# Reshaping an antibody Fv against a barstar-domain protein: a worked example

The target is a Barstar (barnase inhibitor) domain-containing protein from Eubacteriales: MKTLIIDAASIDSMYTIHDRFIAAFDFAECYGETLDSLHDYLCEINKFDAHVKILNNSRLEEAVGAKEAAALRRVLTDTEAENPRFTVEFVD

The starting antibody Fv, heavy chain then light chain: VH: EVQLVESGGGLVQPGGSLRLSCAASGFTISDYEIHWVRQAPGKGLEWVGWIDADNDHTNYADSVKGRFTISADTSKNTAYLQMNSLRAEDTAVYYCARLDHLDPASGRGMRALDYWGQGTLVTVSS VL: DIQMTQSPSSLSASVGDRVTITCRASQDVYIKLAWYQQKPGKAPKLLIYSASNLYSGVPSRFSGSGSGTDFTLTISSLQPEDFATYYCQQYLYKPRTFGQGTKVEIK

Here is the predicted structure of the unmutated complex.
Amino acid sequence: MKTLIIDAASIDSMYTIHDRFIAAFDFAECYGETLDSLHDYLCEINKFDAHVKILNNSRLEEAVGAKEAAALRRVLTDTEAENPRFTVEFVD
Amino acid sequence: EVQLVESGGGLVQPGGSLRLSCAASGFTISDYEIHWVRQAPGKGLEWVGWIDADNDHTNYADSVKGRFTISADTSKNTAYLQMNSLRAEDTAVYYCARLDHLDPASGRGMRALDYWGQGTLVTVSS
Amino acid sequence: DIQMTQSPSSLSASVGDRVTITCRASQDVYIKLAWYQQKPGKAPKLLIYSASNLYSGVPSRFSGSGSGTDFTLTISSLQPEDFATYYCQQYLYKPRTFGQGTKVEIK
Repeated sequence: MKTLIIDAASIDSMYTIHDRFIAAFDFAECYGETLDSLHDYLCEINKFDAHVKILNNSRLEEAVGAKEAAALRRVLTDTEAENPRFTVEFVD
Repeated sequence: EVQLVESGGGLVQPGGSLRLSCAASGFTISDYEIHWVRQAPGKGLEWVGWIDADNDHTNYADSVKGRFTISADTSKNTAYLQMNSLRAEDTAVYYCARLDHLDPASGRGMRALDYWGQGTLVTVSS
Repeated sequence: DIQMTQSPSSLSASVGDRVTITCRASQDVYIKLAWYQQKPGKAPKLLIYSASNLYSGVPSRFSGSGSGTDFTLTISSLQPEDFATYYCQQYLYKPRTFGQGTKVEIK
């Protein structure tokens, strides 16, 4: 099982979010740093269980902007519904 | 030619305020992040914060959050650092710098500060 | 905050020498590390990004390596214009933190 903990207090852009996912889950070099690519890559995880934990979730809008925060949360919850190996939790 | 020019530094008393300007030329600031980095005399570099001038999204170091405000005027191609409640530890040369989001050729972001201004000195002293 | 510790804090070297500077992060920063050069009275200049990528226009005698917590900047044959202070910076975690600097001086 691979666990990625993202503390929203330690985030200052969506680019940092992508970097955290690349590092934790070893995404291929051709990974596009977009939420669509994130969704695709997370949905294709099949060799390990993956868990993402977002700390200080209420600060995510401050970190990446309100529109981006909502889109990120949606990608993560959609992936949880679509890939049985992927789970996410949001914590304050 | 890409260029950033800081201005507005000077001597200010503790508790005072200053506004620094970062005038950009050779590129459109709304396509980039504009970062502020400071350097106390004889010391190393300290990140202050940044703005995405396209959507006015900002981020700040905890040491300045609530006291400093970064803004941009895209019509003047200029970013600003408003510094309030200044303290002696805010004494530094303040640089603005550009961060490139993405390298279109590789699809990977460089996300480093590729062009810096010359800096402007802020001295906070009674 | 992630502490970036550079070694050595200063060094003296002759033109033509091979110079190695190390940077250690207090936690894993993947490859999100940059190297900057700063001459007295001047702004920093970007040398290396993503740990090992040479920025456009930077001489090929500069190289970077490492990932995770341990990083190295190497100057293969020191030139007169390379006498400066060098800073590493991590940019994976907020706040983006710099090392304390390594001053390279003429012997």

## The site and the starting interface

No binding experiment stands behind this example; both the structures and the effects of the mutations are computed by a prediction model. Residues are numbered sequentially along each chain, so antibody positions may differ from standard schemes.

The target surface combines helical residues, including Tyr15, Asp19, Arg20, Ile22, Ala23, Arg59 and Glu62, with a loop running from Ala9 to Ser13. It is rich in acid, but Arg20 and Arg59 add positive charge, and Ile22 and Ala23 form a small greasy patch.

In the modelled starting complex, heavy Trp50 and Asn59 hold target Asp12, while heavy His57 hydrogen-bonds to the backbone of Glu62 and Gly65. Heavy Arg111 forms salt bridges with Asp19 and Glu33 and packs on Tyr15. On the light chain, Tyr30 covers Ile22 and Ala23, Lys32 pairs with Asp19, Leu92 and Tyr93 lie against Arg20, Lys94 lines the Ser10 to Asp12 loop, and Arg96 pairs with Asp12.

Each mutant below is compared with the working design, which changes only when a mutant ranks higher.

## Light p.Tyr93His

Light Tyr93, in CDR-L3, packs its aromatic ring on target Arg20. The mutation substitutes a smaller, more polar ring. The mutant ranks lower than the working design, which stays as it is. His93 still packs on Arg20 and adds a hydrogen bond to it, so the contacts do not show a loss. The smaller ring may simply cover the arginine less well.

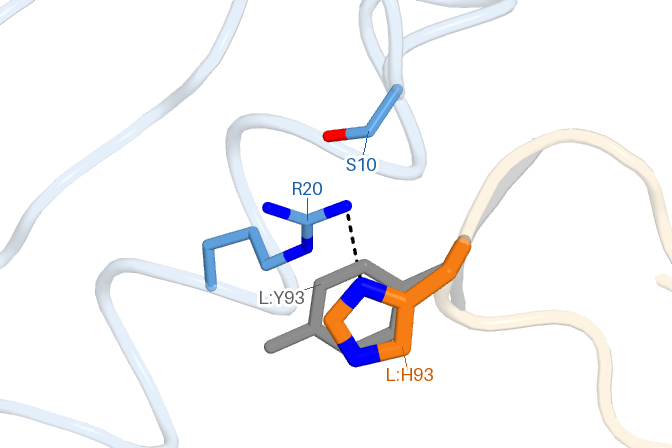
Light p.Tyr93His beside target Ser10 and Arg20, with the old side chain in gray, the new one in orange and the target's residues in blue. Each close-up shows one of several predicted models, with close polar atoms joined by dashes; some don't hold up in repeat predictions, and the text doesn't count them.

## Heavy p.Gly109Val with light p.Leu92Ser

Heavy Gly109, in CDR-H3, only grazes target Glu33. Light Leu92, in CDR-L3, packs on Asp19 and Arg20, and its backbone hydrogen-bonds to Arg20. The two mutations together are predicted to be harmful, and neither is kept. Val109 gains little at Glu33. Ser92 keeps the backbone hydrogen bond and adds another to Arg20, but its side chain no longer packs there. That lost bulk is a plausible cause, though the pair cannot assign blame.

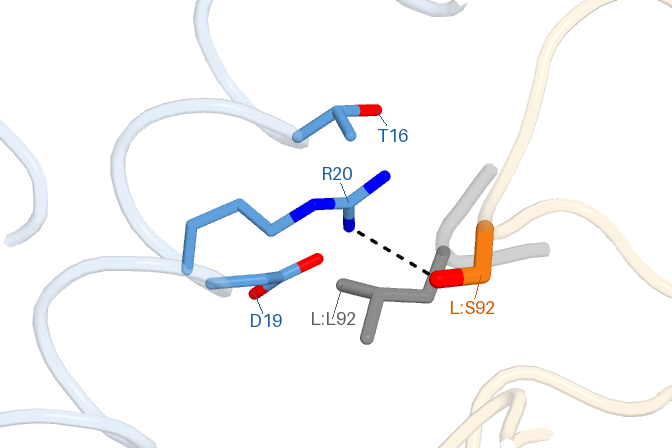
Light p.Leu92Ser near target Thr16, Asp19 and Arg20.

## Light p.Arg96Tyr

Light Arg96, in CDR-L3, forms a salt bridge with target Asp12. Tyrosine offers size and aromaticity but no positive charge. Predicted affinity falls sharply, and the mutation is dropped. The model does not settle this mutant into a dependable pose, so no new contacts can be read. The likeliest reason is that Asp12 loses its charged partner.

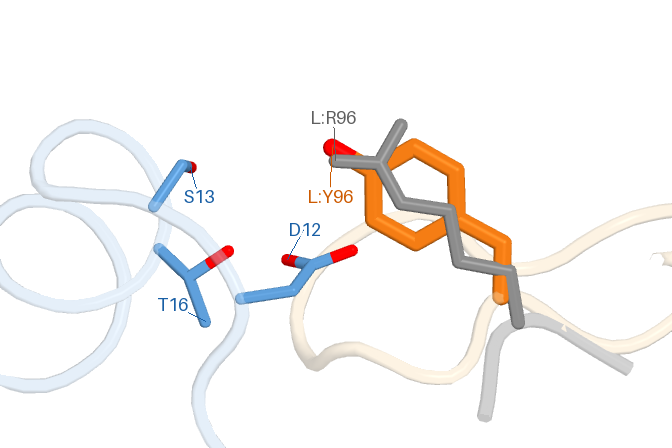
Light p.Arg96Tyr, laid onto the earlier design's pose, with target Asp12, Ser13 and Thr16.

## Heavy p.Thr58His

Heavy Thr58, in CDR-H2, sits between two contacting residues, His57 and Asn59, yet itself only brushes target Glu62. The mutation introduces a larger, aromatic side chain. This mutant scores below the working design, so Thr58 remains. His58 finds no lasting contact with the target. The contacts do not explain the drop; they show only that the added bulk earns nothing visible.

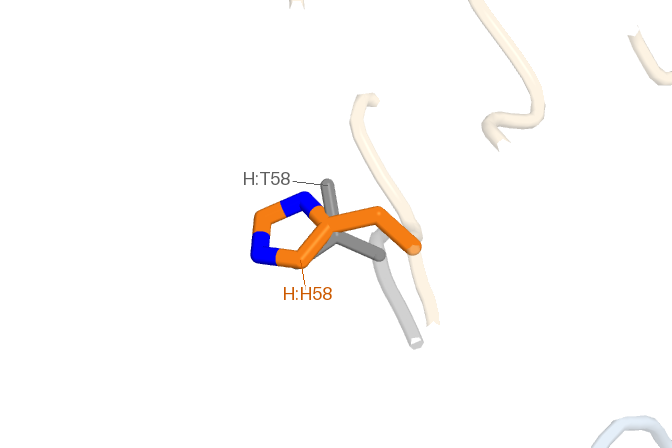
Heavy p.Thr58His, where no target residue lies close enough to be drawn.

## Light p.Leu92Phe

Light Leu92 still packs on target Asp19 and Arg20, with its backbone hydrogen-bonded to Arg20. Here an aromatic ring replaces the leucine side chain. The mutation is expected to enhance affinity, and Phe92 enters the working design. It keeps all the contacts of leucine and extends the packing to Ala23. The larger nonpolar surface probably accounts for the gain, even though heavy Trp50 loses a hydrogen bond to Asp12.

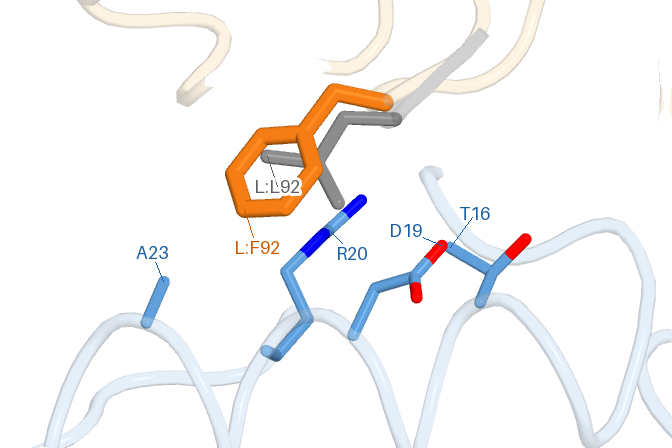
Light p.Leu92Phe among target Thr16, Asp19, Arg20 and Ala23.

## Heavy p.Glu33Arg

Heavy Glu33, in CDR-H1, makes only slight contact with target Ser13. (It is distinct from the target's own Glu33.) The mutation reverses its charge. The mutant ranks far lower, and heavy Glu33 is retained. Arg33 does gain a hydrogen bond to Ser13, so the listed contacts cannot explain the result. One possibility is that the charge reversal upsets the antibody's own surroundings, which those contacts would not reveal.

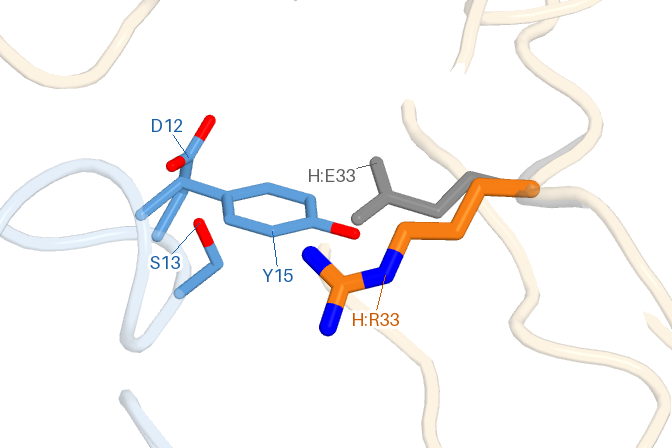
Heavy p.Glu33Arg with target Asp12, Ser13 and Tyr15.

## Light p.Arg96Ser

Light Arg96 is still paired with target Asp12 through a salt bridge. Serine is small and polar, but uncharged. Predicted affinity again drops by a wide margin, and the arginine stays. No trustworthy pose emerges for Ser96. Since a bulky aromatic residue and a small polar one both do badly here, the shared loss of positive charge is the simplest inference.

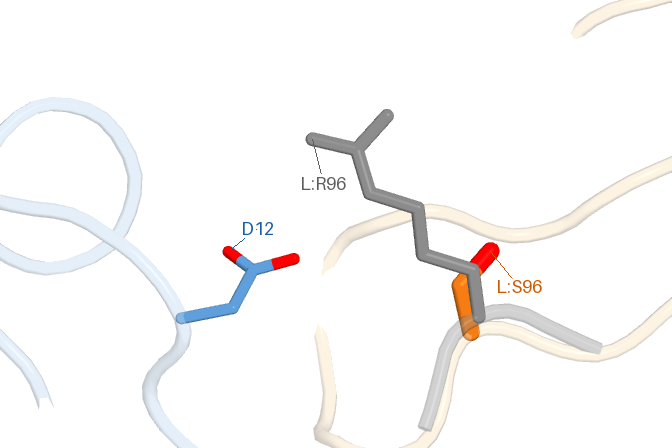
Light p.Arg96Ser, laid onto the earlier design's pose, with target Asp12.

## Light p.Tyr30Trp with light p.Phe92Gln

Light Tyr30, in CDR-L1, packs on target Ile22 and Ala23. Light Phe92 covers Asp19, Arg20 and Ala23 and keeps its backbone hydrogen bond to Arg20. The double mutant scores far below the working design, and both mutations are set aside. Trp30 holds the old contacts and reaches Asp19 as well, whereas Gln92 retains only the backbone hydrogen bond. The lost aromatic packing at position 92 is a reasonable suspect, but this mutant does not isolate it.

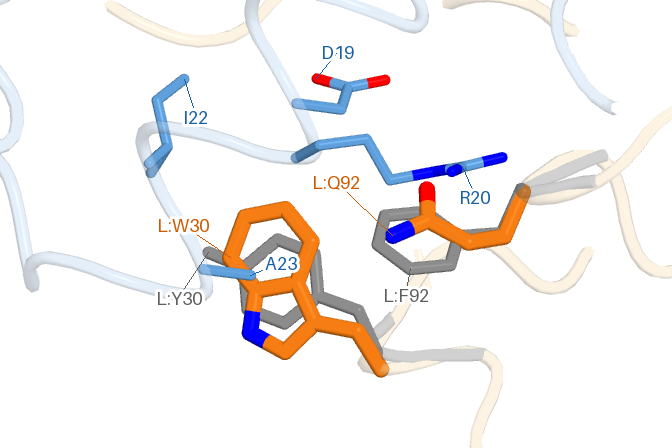
Light p.Tyr30Trp and light p.Phe92Gln around target Asp19, Arg20, Ile22 and Ala23.

## Heavy p.Asn55Tyr with light p.Tyr93Asn

Heavy Asn55, in CDR-H2, lies at the margin of the interface, lightly touching target Glu68. Light Tyr93 packs on Arg20. Together the mutations are predicted to be strongly harmful, and neither is carried forward. Tyr55 makes no steady contact, while Asn93 exchanges packing on Arg20 for a hydrogen bond. Losing the aromatic ring at position 93 may contribute, but the two effects cannot be separated.

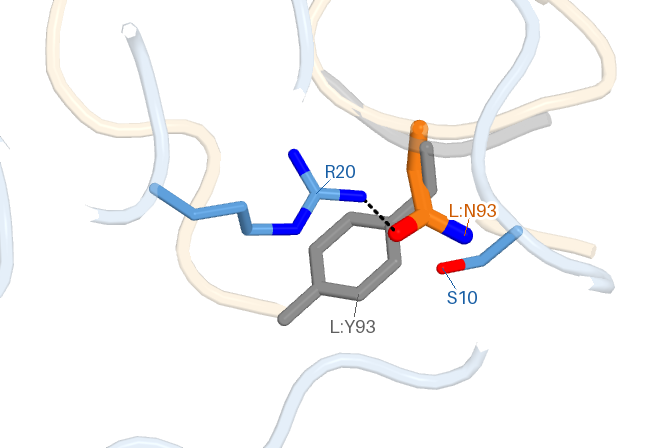
Light p.Tyr93Asn facing target Ser10 and Arg20.

## Light p.Lys94Leu

Light Lys94, in CDR-L3, packs along target Ser10, Ile11 and Asp12 and shares a backbone-to-backbone hydrogen bond with Ser10. Its charge also sits close to that of Arg59, a mild drawback. Leucine removes the charge but keeps a fair amount of bulk. The mutation is expected to reduce affinity greatly, so lysine stays. No reliable pose is available for Leu94. A nonpolar side chain may suit this polar, acidic stretch poorly, despite the relief near Arg59.

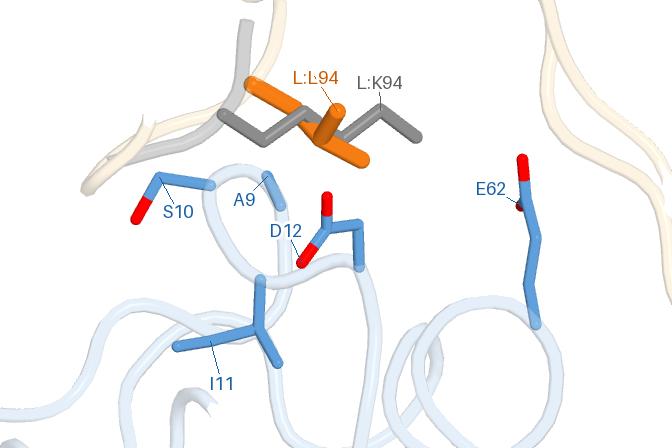
Light p.Lys94Leu alongside target Ala9, Ser10, Ile11, Asp12 and Glu62.

## Light p.Tyr30Trp

This mutant tests the tryptophan with Phe92 left in place. Light Tyr30 packs on target Ile22 and Ala23. The mutant ranks higher, and Trp30 joins the working design. It keeps both contacts and adds packing on Asp19, so the broader aromatic surface is a likely source of the gain. The result also strengthens the case that p.Phe92Gln harmed the earlier double mutant.

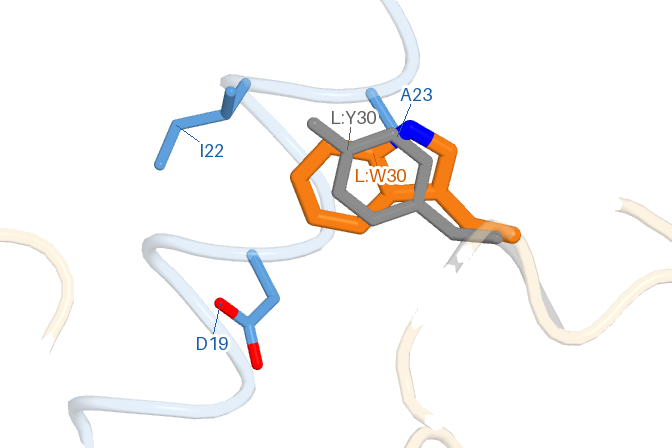
Light p.Tyr30Trp over target Asp19, Ile22 and Ala23.

## Heavy p.Arg108Gly with light p.Lys94Thr

Heavy Arg108, in CDR-H3, hydrogen-bonds to the backbone of target Ala28. Light Lys94 holds the Ser10 to Asp12 loop as before. Predicted affinity falls for the pair, and the working design is unchanged. Gly108 loses the bond to Ala28, while Thr94 preserves the listed loop contacts. Heavy Trp50 and Asn59 also lose hydrogen bonds. Both mutations remove a positive charge facing an acidic target, which may matter, but their shares are unknown.

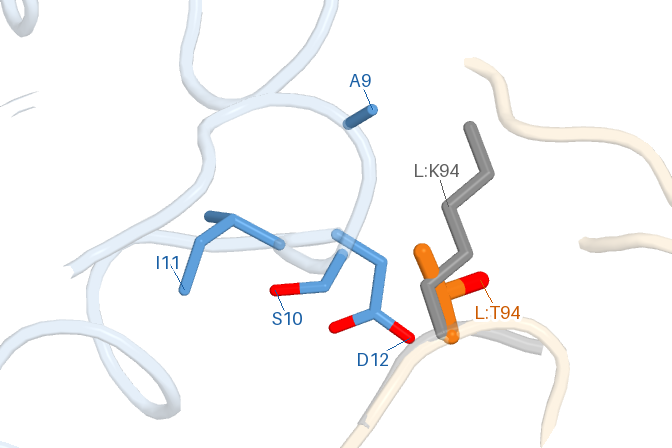
Light p.Lys94Thr along target Ala9, Ser10, Ile11 and Asp12.

## Heavy p.Arg111Lys

Heavy Arg111, in CDR-H3, packs on target Tyr15 and forms salt bridges with Asp19 and Glu33. Lysine preserves the positive charge in a different shape. The mutation is predicted to be harmless, with no real change in rank, and arginine is kept. Lys111 reproduces every one of these contacts, which suggests that charge matters more here than the exact side chain.

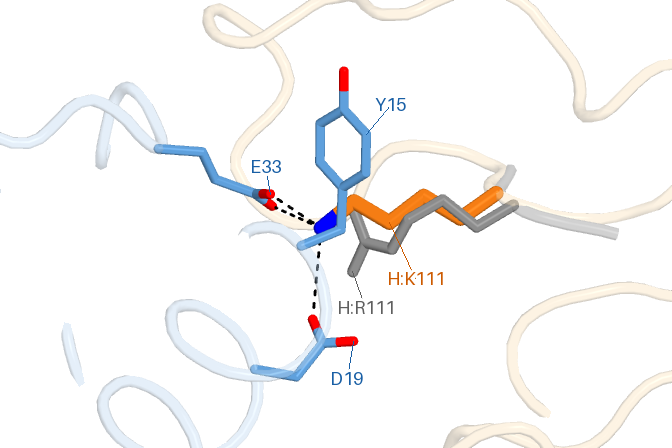
Heavy p.Arg111Lys with target Tyr15, Asp19 and Glu33.

## Heavy p.Gly109Arg with light p.Tyr91Ser

Heavy Gly109 barely meets target Glu33, and light Tyr91, in CDR-L3, has no steady contact with the target. The double mutant scores above the working design, and both mutations are adopted. Arg109 now packs on Glu33 and forms a salt bridge with it; Ser91 only skims Thr16. The new charge pair is the more visible candidate for the gain, but p.Tyr91Ser may help too. Heavy His57 gives up one hydrogen bond, to the backbone of Ala63.

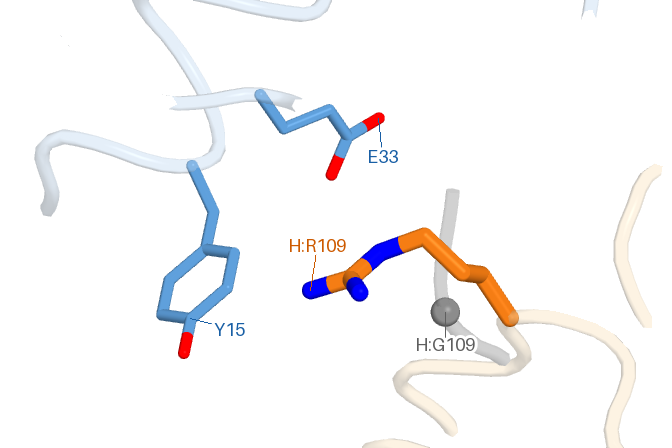
Heavy p.Gly109Arg reaching toward target Tyr15 and Glu33.

## Heavy p.Arg111Trp with light p.Phe92Gly

In the current working design, heavy Arg111 packs on target Tyr15. Light Phe92 covers Asp19, Arg20 and Ala23, with its backbone bonded to Arg20. The combined mutations are predicted to be very harmful, and both are rejected. Trp111 packs on Tyr15 and Glu33 and hydrogen-bonds to Asp19, but Gly92 keeps only the backbone hydrogen bond. The missing phenyl ring is a likely contributor, although the loss of charge at position 111 could also count.

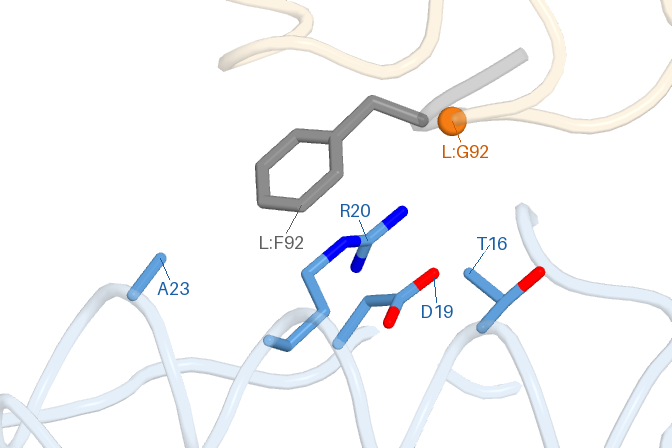
Light p.Phe92Gly near target Thr16, Asp19, Arg20 and Ala23.

## Heavy p.His57Arg

Heavy His57, in CDR-H2, hydrogen-bonds to the backbone of target Glu62 and packs on Val64. The mutant ranks about level with the working design, so histidine stays. Arg57 keeps those contacts and adds a hydrogen bond to the backbone of Ala63. Elsewhere, heavy Asn59 loses its own bond to Ala63 and heavy Lys65 its salt bridge with Glu62. These gains and losses may roughly cancel.

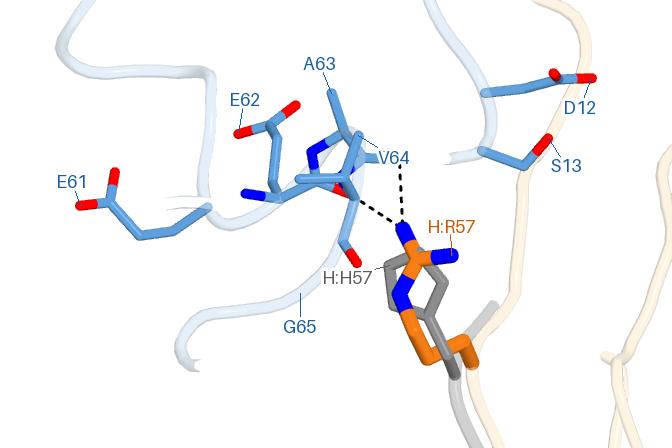
Heavy p.His57Arg with target Asp12, Ser13, Glu61, Glu62, Ala63, Val64 and Gly65.

## The final design

The best design overall carries light p.Leu92Phe, light p.Tyr30Trp, heavy p.Gly109Arg and light p.Tyr91Ser. It ranks far above the starting antibody, and the model is confident in its predicted interface: VH: EVQLVESGGGLVQPGGSLRLSCAASGFTISDYEIHWVRQAPGKGLEWVGWIDADNDHTNYADSVKGRFTISADTSKNTAYLQMNSLRAEDTAVYYCARLDHLDPASGRRMRALDYWGQGTLVTVSS VL: DIQMTQSPSSLSASVGDRVTITCRASQDVWIKLAWYQQKPGKAPKLLIYSASNLYSGVPSRFSGSGSGTDFTLTISSLQPEDFATYYCQQSFYKPRTFGQGTKVEIK

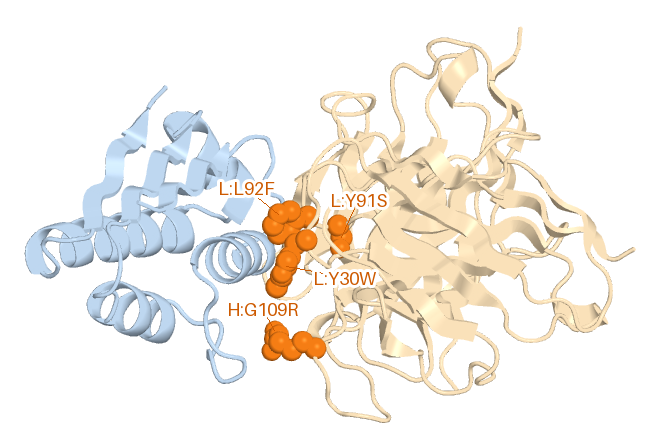
The whole final complex, with the target in pale blue, the binder in pale orange and the side chains that differ from the start as orange spheres.

## What this target wants from a binder

The predictions favor broad aromatic side chains on the light chain over the patch formed by target Asp19, Arg20, Ile22 and Ala23. Phenylalanine at light 92 and tryptophan at light 30 each help when changed alone. Serine, glutamine and glycine at light 92 all appear in losing pairs, so small or polar residues look unwise there, though none is tested alone. Tyrosine is the safest choice seen at light 93.

They also favor positive charge facing the target's acids. Light 96 calls for arginine opposite Asp12, since both uncharged replacements fail badly. Light 94 favors lysine: leucine does much worse, while threonine is tested only within a losing pair. Heavy 111 accepts arginine or lysine. Arginine at heavy 109 looks promising against target Glu33, but its benefit is not separated from that of serine at light 91.

Heavy 57 tolerates histidine or arginine, both able to hydrogen-bond to the target's backbone. Heavy 33 and 58 touch the target only lightly, yet the mutations tried there are predicted to be harmful. A position with few contacts is therefore not automatically free to change, and a new hydrogen bond does not guarantee a better predicted binder.